# Designing a minibinder against a PepSY domain protein

The target is a PepSY domain-containing protein from a candidate division KSB1 bacterium.

Target sequence: MSAKYSCQIFFLVCAVLLSCAAEKPDTPASKDVAEQIARQQLSNGYVTSVKQVVDFGRLVYKVFVQNDSLAKRVTVDAATSRIIEIIDRTEELREAVAEGENVPHAICPIARAAAETKALQAVPGSIKRWKVLKENNRIIHKFDIATAEREEARIIVDDSTQEILAIEHSLPAR

Starting binder sequence: QEEFDVSLSAEQIEEFYAEFEREYEERYGDYESGDPEEQEIIRERFFDEFIIRFQDRLDEENQ

The two are predicted to dock like this:
């Protein structure tokens, strides 16, 4: 390419390379980032569950977020941090309220982190899922932890006392 | 195909995609289907199989 025509072609090639770079994943999402994104989808929204899953050949976070009246499940692409899907789950919120299972406020982040630490100390591994709900008039955390050799444990922690209420071992759903 | 759980950090996700894209290209880079739906099914199946093996490797390394 001559230098004169190369300046024009080089500029176009640079523009294409910038476009291709912009099409690459922006930034992988951590669990915390996916939850922050989901909270922004509801006024005064708070998260009550999160899981990382493969869905139709995509790695995503599925985050359940609610406020006093509405609930949504927000699907965040783990590779790009982009929202793939938002589904209204307000009927599930109404059912949880009717059954006495709804947690009517955000969980204290310190309490959640402490419960997670307790769970991981009891069963070392990687947390696949977290959910908070009310059961028998107490707020509990459920952590599903992947352990060695394709096994999974569910650890149930009381939010207020921080006591481990149960450790349940099972094979993961596949 | 149903969803299934994994647990990868943001750093592990980057490593996974780099490995996946390389291995997918090596296996299917020259594959030509006239059917876009067939191509997507093939990619989805390979993605699922590959990420399961990737997660299993990580789990064994963390024992």
């Amino acid at each position: 390419m001559s230098a004169k025509y190369s300046c024009q072609i080089f500029f176009l090639v640079c523009a294409v390379l910038l476009s291709c770079a912009a099409e690459k994943p922006d930034t992988p999402a951590s669990k915390d980032v996916a939850e922050q994104i989901a909270r922004q989808q509801l006024s005064n929204g708070y998260v009550t569950s999160v899981k990382q899953v493969v869905d139709f050949g995509r790695l995503v976070y599925k985050v359940f977020v609610q406020n006093d009246s509405l609930a949504k499940r927000v699907t965040v692409d783990a590779a790009t941090s982009r929202i793939i899907e938002i589904i209204d789950r307000t009927e599930e919120l109404r059912e949880a309220v009717a059954e006495g299972e709804n947690v009517p406020h955000a969980i204290c982040p310190i309490a959640r982190a402490a419960a997670e630490t307790k769970a991981l100390q009891a069963v070392p591994g990687s947390i696949k899922r977290w959910k908070v709900l009310k059961e028998n008039n107490r707020i509990i955390h459920k952590f599903d932890i992947a352990t060695a050799e394709r096994e999974e444990a569910r650890i149930i922690v009381d939010d207020s006392t921080q006591e481990i209420l149960a450790i349940e071992h099972s094979l993961p759903a596949r | 195909q149903e969803e299934f759980d994994v647990s990868l950090s943001a750093e592990q996700i980057e490593e996974f995609y780099a490995e996946f894209e390389r291995e997918y290209e090596e296996r299917y880079g020259d594959y030509e289907s006239g059917d876009p739906e067939e191509q997507e099914i093939i990619r989805e199946r390979f993605f699922d199989e590959f990420i399961i093996r990737f997660q299993d490797r990580l789990d064994e390394e963390n024992q």

All structures and outcomes here are computed predictions, and real binding may differ.

## The N-terminal loop and the two helices

The first variant gives the binder histidine in place of Phe4, glutamate in place of Arg43 and serine in place of Asp56. It scores far below the starting design, which remains the baseline, the design each new variant is built on and compared with.

In the baseline, Phe4 lies in the N-terminal loop, resting against target Val54 and sharing a backbone hydrogen bond with it. From helix 2, Arg43 hydrogen bonds to the backbone of target Gly57, and Asp56 forms a salt bridge with target Arg150. The variant cannot be placed reliably on the target. A more polar ring, a reversed charge and a missing charge could each contribute.

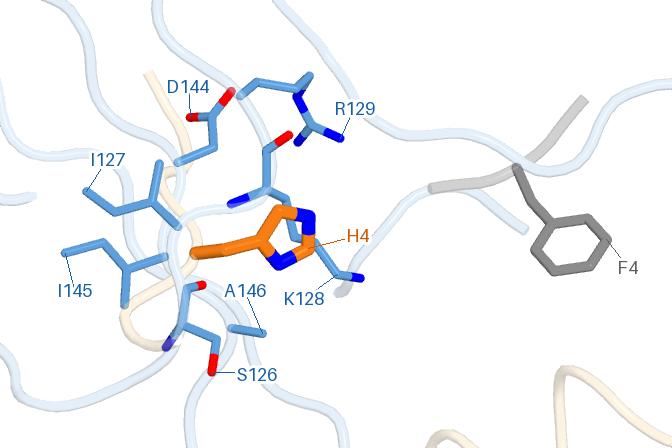
Histidine in place of Phe4, overlaid on the baseline pose, with the old side chain gray, the new one orange and target residues, including Ser126 to Arg129, blue. Dashes in these pictures mark polar contacts in a single prediction; some don't hold up in repeat predictions, and the text doesn't count them.

Next come proline in place of Ala10, in helix 1, and glutamine in place of Glu44, in helix 2. The calculation favors this pair, and both swaps enter the baseline.

Ala10 only grazes target Pro28 and Ser30, whereas proline settles against that serine. Gln44 lies against target Phe56 and Gly57 as glutamate does, but without the charge. The binder's loop also gains hydrogen bonds, from the backbone of Asp5 to target Lys128 and from Ser7 to the backbone of target Ile127. Proline may steady the start of its helix, and a neutral amide may suit an uncharged patch, but neither swap is tested alone.

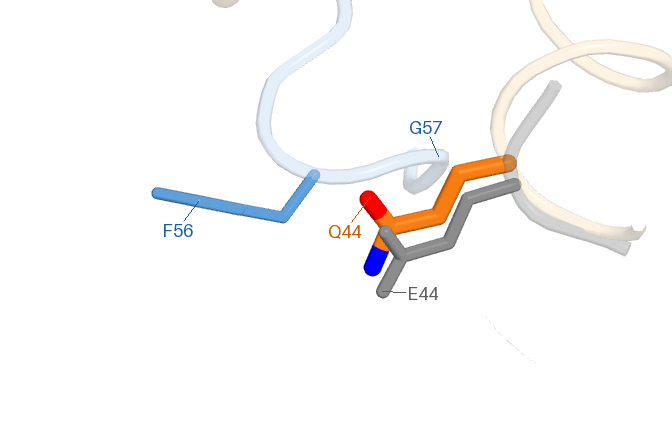
Glutamine in place of Glu44, beside target Phe56 and Gly57.

## Along the target's strands

With alanine in place of the binder's Val6, computed binding goes down sharply. In the baseline, this loop residue pairs its backbone with that of target Gln52, while its side chain meets target Gln52 and Val54. The alanine variant has no dependable binding mode. Alanine can make the same backbone bond, so the likely loss is valine's branched side chain, which supplies nonpolar surface and prefers an extended backbone.

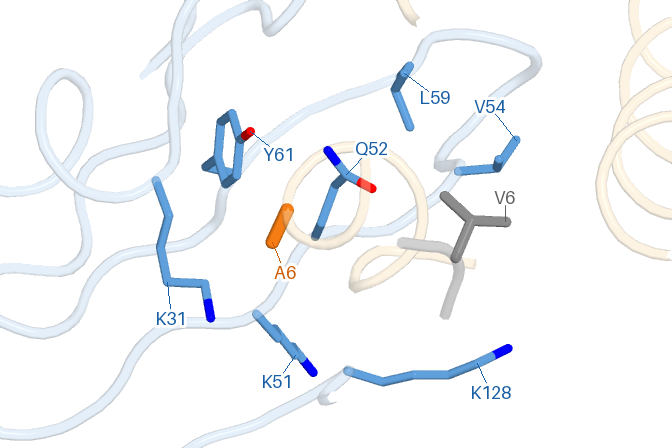
Alanine in place of Val6, overlaid on the baseline pose, with target Gln52, Val54 and Leu59.

Tyrosine in place of Asp5, in the same loop, makes a much poorer predicted binder. Aspartate lies against target Lys128 and Arg129, forming a salt bridge with the arginine. Tyrosine keeps both neighbors and also reaches target Lys51 and Val53, but the bridge is gone. Elsewhere, Val6 loses touch with target Val54, and Arg43 loses its hydrogen bond to target Gly57. A bulky neutral ring may suit this basic patch poorly and displace the binder, so its extra contacts come at a cost.

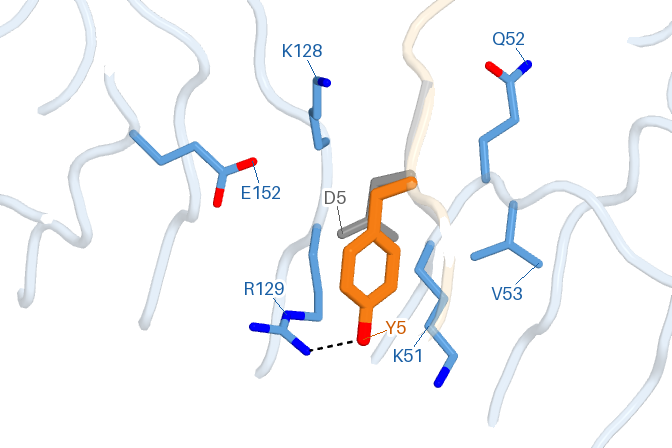
Tyrosine in place of Asp5, among target Lys51, Val53, Lys128 and Arg129.

Phenylalanine in place of Tyr17, in binder helix 1, is strongly disfavored by the calculation. Tyrosine touches target Ala79 and hydrogen bonds to the backbone of target Leu59, while the variant's position on the target is uncertain. The two side chains differ only by a hydroxyl group, which suggests that this hydrogen bond helps anchor the helix.

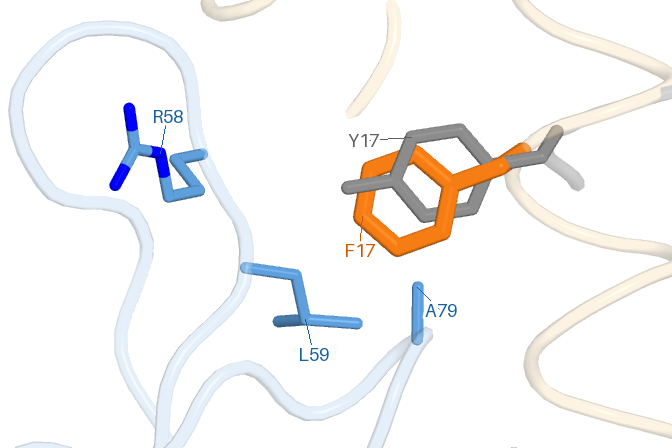
Phenylalanine in place of Tyr17, overlaid on the baseline pose, with target Arg58, Leu59 and Ala79.

Another variant combines methionine in place of Glu3, phenylalanine in place of Asp5 and glutamate in place of Asp48. It underperforms in silico by a wide margin.

In the baseline loop, Glu3 forms salt bridges with target Lys51 and Lys62, and Asp5 pairs with target Arg129. Asp48, in helix 2, only skims target Val54 and Gly57. No convincing complex emerges for the variant. Replacing acids that face basic residues with hydrophobic groups is a plausible cause, though the three effects cannot be separated.

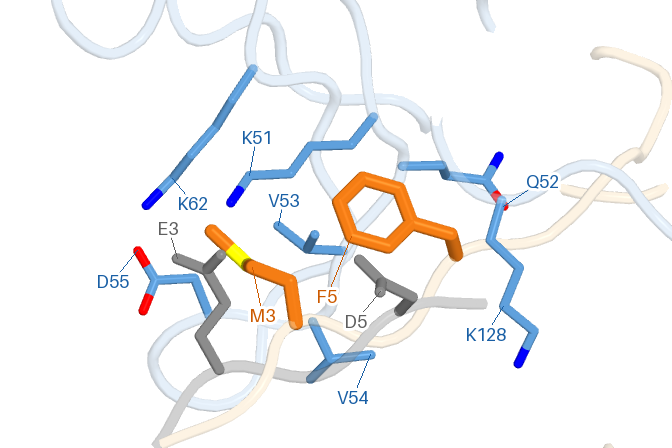
Phenylalanine in place of Asp5 and methionine in place of Glu3, overlaid on the baseline pose, with target Lys51, Val53, Lys62 and Lys128.

Methionine in place of the binder's Val6 scores far below the baseline. It keeps valine's backbone bond and its contacts with target Gln52 and Val54, and extends to target Leu59. Next door, however, Ser7 loses its hydrogen bond to target Ile127. Since both the smaller alanine and the longer methionine fare badly, the position seems to need valine's compact, branched shape.

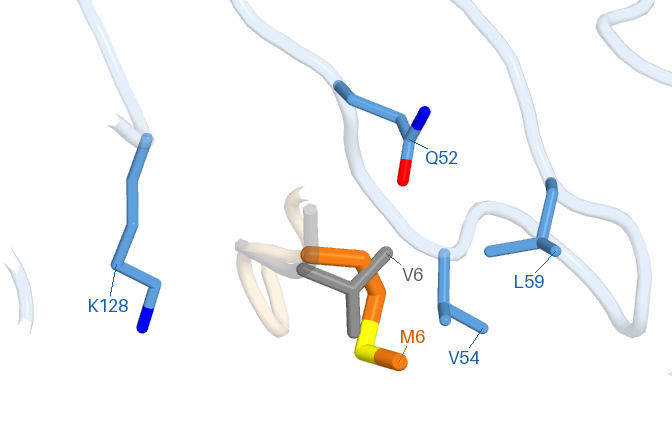
Methionine in place of Val6, near target Gln52, Val54, Leu59 and Lys128.

## The face of helix 2 and its neighbors

Lysine in place of Glu3 arrives together with tyrosine in place of Phe47, and computed binding falls steeply. Phe47, in binder helix 2, nestles against target Val54, Gly57 and Arg58, where an added hydroxyl might lack room or a partner. In the loop, lysine would bring a positive charge toward target Lys51 and Lys62, the salt bridge partners of Glu3. Either could explain why the variant finds no well-defined placement.

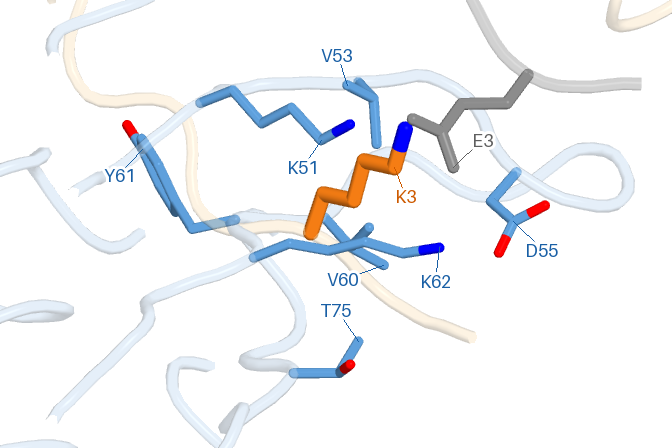
Lysine in place of Glu3, overlaid on the baseline pose, with target Lys51, Val53, Asp55 and Lys62.

A binder with lysine in place of Pro10 and glutamate in place of Phe47 is heavily disfavored by the calculation. Its position is too uncertain to show new contacts. It gives up the proline that meets target Ser30 and puts a charge where an aromatic ring covers target Val54 and Gly57. Burying a carboxylate is generally costly, but the change in helix 1 may matter as well.

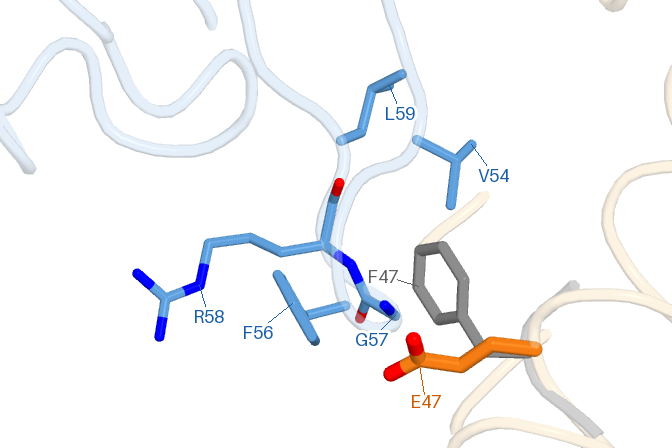
Glutamate in place of Phe47, overlaid on the baseline pose, with target Val54, Gly57 and Arg58.

## The loop from position 3 to position 8

Glutamine in place of Asp5, paired with tryptophan in place of Val6, gives a far poorer predicted binder. Glutamine cannot reproduce aspartate's salt bridge with target Arg129, and tryptophan is much larger than the valine beside target Gln52 and Val54. The modelled complex is unreliable, but the result fits the earlier single swaps at both positions.

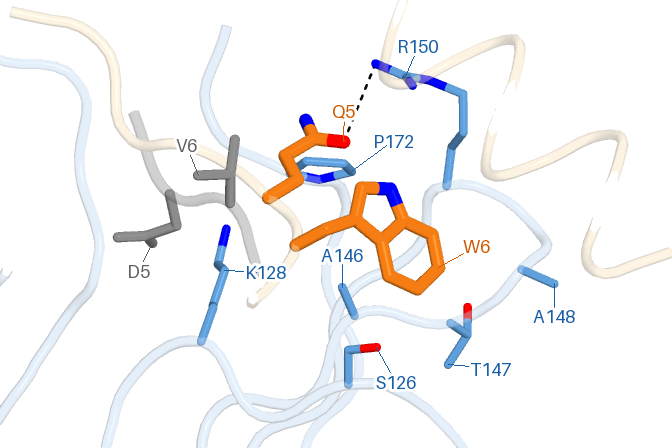
Glutamine in place of Asp5 and tryptophan in place of Val6, with target Ser126, Lys128, Ala148 and Arg150.

Glutamate in place of the binder's Asp5 outperforms the baseline in silico and is carried forward. The longer side chain stays against target Lys128 and Arg129 and now reaches target Val53. In this model the salt bridge to target Arg129 and the backbone hydrogen bond to target Lys128 are absent, and the acid lies near target Asp144 as well as Glu152.

The comparison with tyrosine is useful: both side chains reach target Val53 and both lose the bridge, yet their outcomes are opposite. One reading is that this site prefers a slender, negatively charged side chain without requiring a particular ion pair.

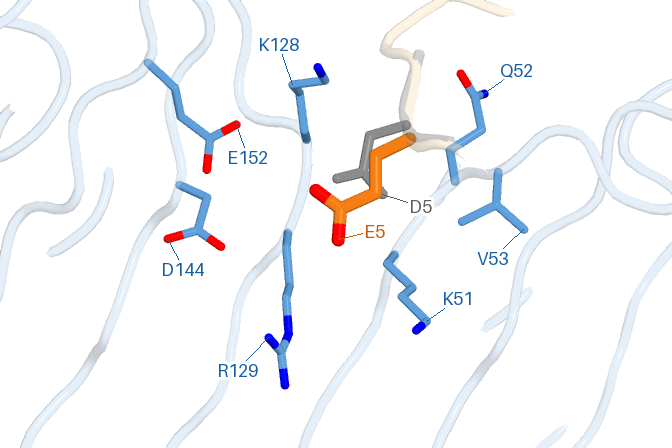
Glutamate in place of Asp5, among target Val53, Lys128, Arg129, Asp144 and Glu152.

With arginine in place of Glu3 and valine in place of Leu8, the binder scores far below the new baseline. No trustworthy arrangement with the target is found. Arginine, like lysine earlier, reverses the charge facing target Lys51 and Lys62. Leu8 hydrogen bonds to target Gln52 through its backbone, which valine could also do, so any harm from that swap may come through the loop's shape.

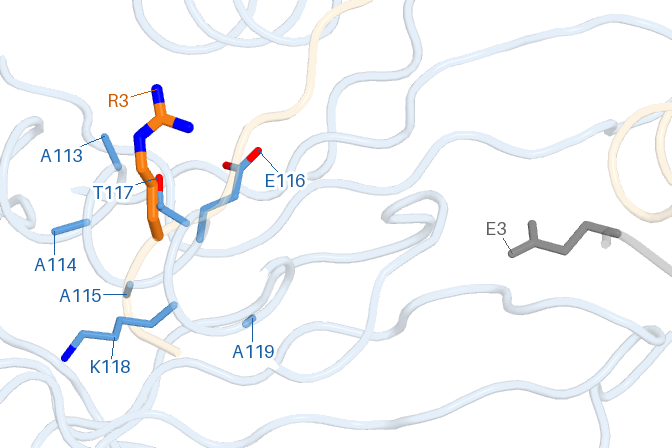
Arginine in place of Glu3, overlaid on the baseline pose, with target Ala113 to Ala119.

Asparagine in place of the binder's Ser7 scores about level with the baseline and is not kept. Both residues hydrogen bond through their backbone to target Gln52, bond to the backbone of target Ile127 and touch target Ser126. Asparagine trades contact with target Lys128 for contact with target Ile127. Meanwhile, Glu3 sits less snugly against target Lys62, and Glu14 leaves target Pro28. The preserved hydrogen bonds may explain the tie.

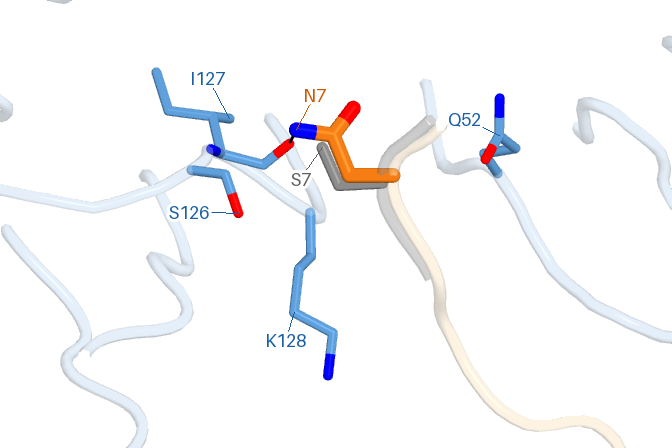
Asparagine in place of Ser7, beside target Gln52, Ser126, Ile127 and Lys128.

The next variant has glutamine in place of Glu5, along with valine in place of Leu8. Computed binding goes down a long way, and the binder's placement is unresolved. In the baseline, Glu5 lies against target Val53, Lys128 and Arg129, and the backbone of Leu8 bonds to target Gln52. Glutamine is about the size of glutamate but offers no charge to the two basic residues. That loss is a tempting explanation, yet Val8 appears in both this variant and the one with Arg3, and could be responsible in each.

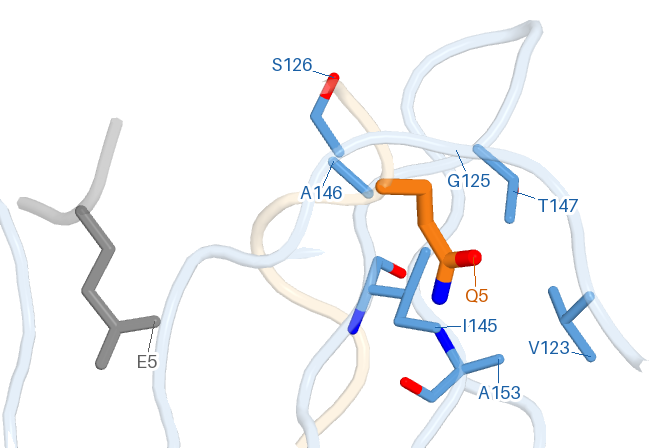
Glutamine in place of Glu5, overlaid on the baseline pose, with target Ser126, Ile145, Ala146 and Thr147.

## The margins of the interface

The variant combining asparagine in place of Ser7, alanine in place of Gly34 and leucine in place of Phe50 is a better predicted binder, and all three swaps join the baseline. Asn7 meets target Gln52, Ser126 and Ile127 just as it does alone. Binder positions 34, in a loop, and 50, in helix 2, make no lasting contact with the target before or after. Since Asn7 alone changes little, the gain probably involves one or both of the other swaps, but the contacts do not explain it.

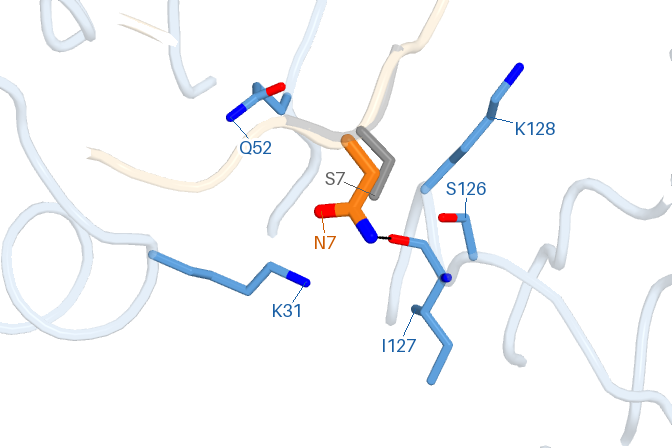
Asparagine in place of Ser7, with target Lys31, Gln52, Ser126, Ile127 and Lys128.

Asparagine in place of Asp48, in binder helix 2, leaves computed binding essentially unchanged, and aspartate stays. Either side chain only brushes target Val54 and Gly57, so the charge here seems to matter little.

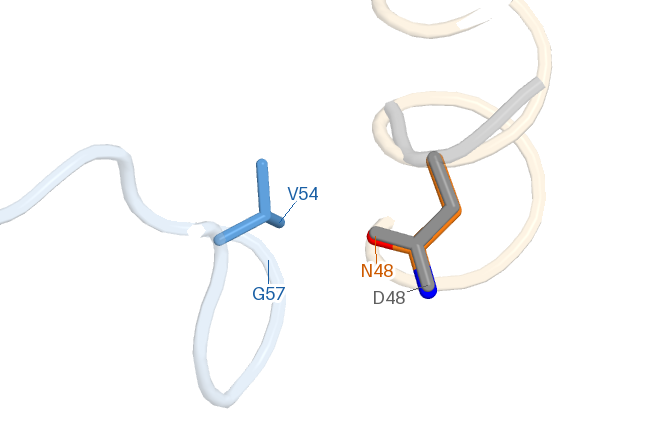
Asparagine in place of Asp48, near target Val54 and Gly57.

A variant with alanine in place of Glu3 and proline in place of Asp59 underperforms the baseline in silico and is set aside. Ala3 still touches target Asp55 but loses the salt bridges to target Lys51 and Lys62 and the contact with target Val53, while Glu5 picks up a contact with target Lys51. Asp59 lightly touches target Ser126, and proline makes no consistent contact. The lost bridges may account for the drop, though proline could also disturb the end of helix 2.

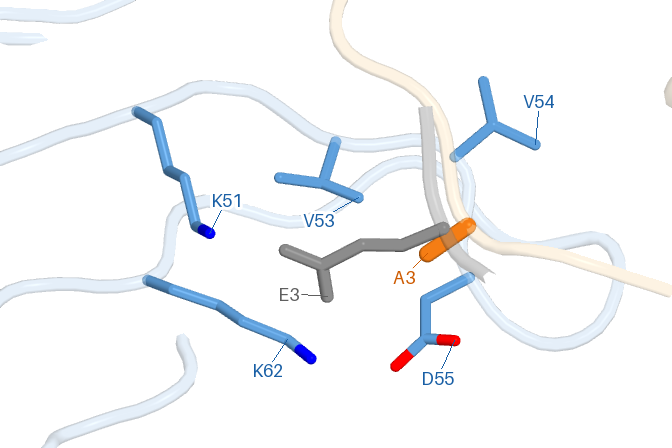
Alanine in place of Glu3, with target Lys51, Val53, Asp55 and Lys62.

## The interface as a whole

The best design carries Glu5, Asn7, Pro10, Ala34, Gln44 and Leu50. It scores far above the starting binder, and its interface is predicted with confidence.

Final binder sequence: QEEFEVNLSPEQIEEFYAEFEREYEERYGDYESADPEEQEIIRQRFFDELIIRFQDRLDEENQ

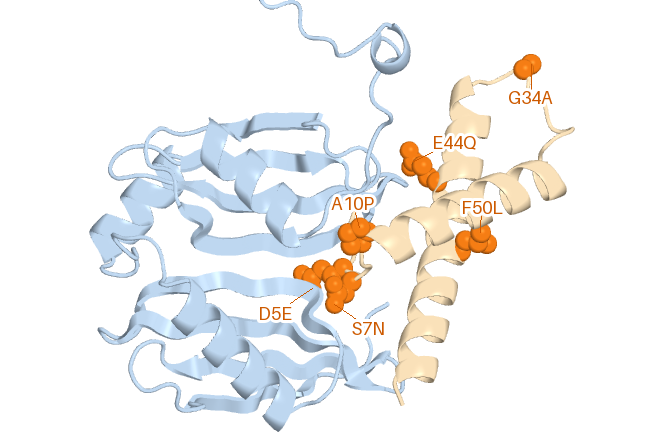
The whole final complex, with the target pale blue, the binder pale orange and the side chains that differ from the start as orange spheres.

The predictions favor a binder loop whose backbone pairs with target Gln52 and Val54, with a compact, branched valine at position 6. They favor acids at binder position 3, facing target Lys51 and Lys62, and at position 5, where glutamate outperforms aspartate beside target Lys128 and Arg129. Position 7 accepts serine or asparagine, either of which bonds to the backbone of target Ile127.

On the helices, the predictions favor keeping the hydroxyl of Tyr17 for the backbone of target Leu59. Nonpolar Ile13, Phe47 and Ile51 cover the patch around target Val54 and Leu59, while Arg43 bonds to target Gly57 and Asp56 pairs with target Arg150, although none of these five is tested alone.

The clearest things to avoid are shrinking or lengthening Val6, putting an aromatic ring at position 5 and removing the hydroxyl of Tyr17. Removing or reversing the charge of Glu3, making Phe47 more polar and putting valine at position 8 also look unfavorable, on the weaker evidence of combined swaps.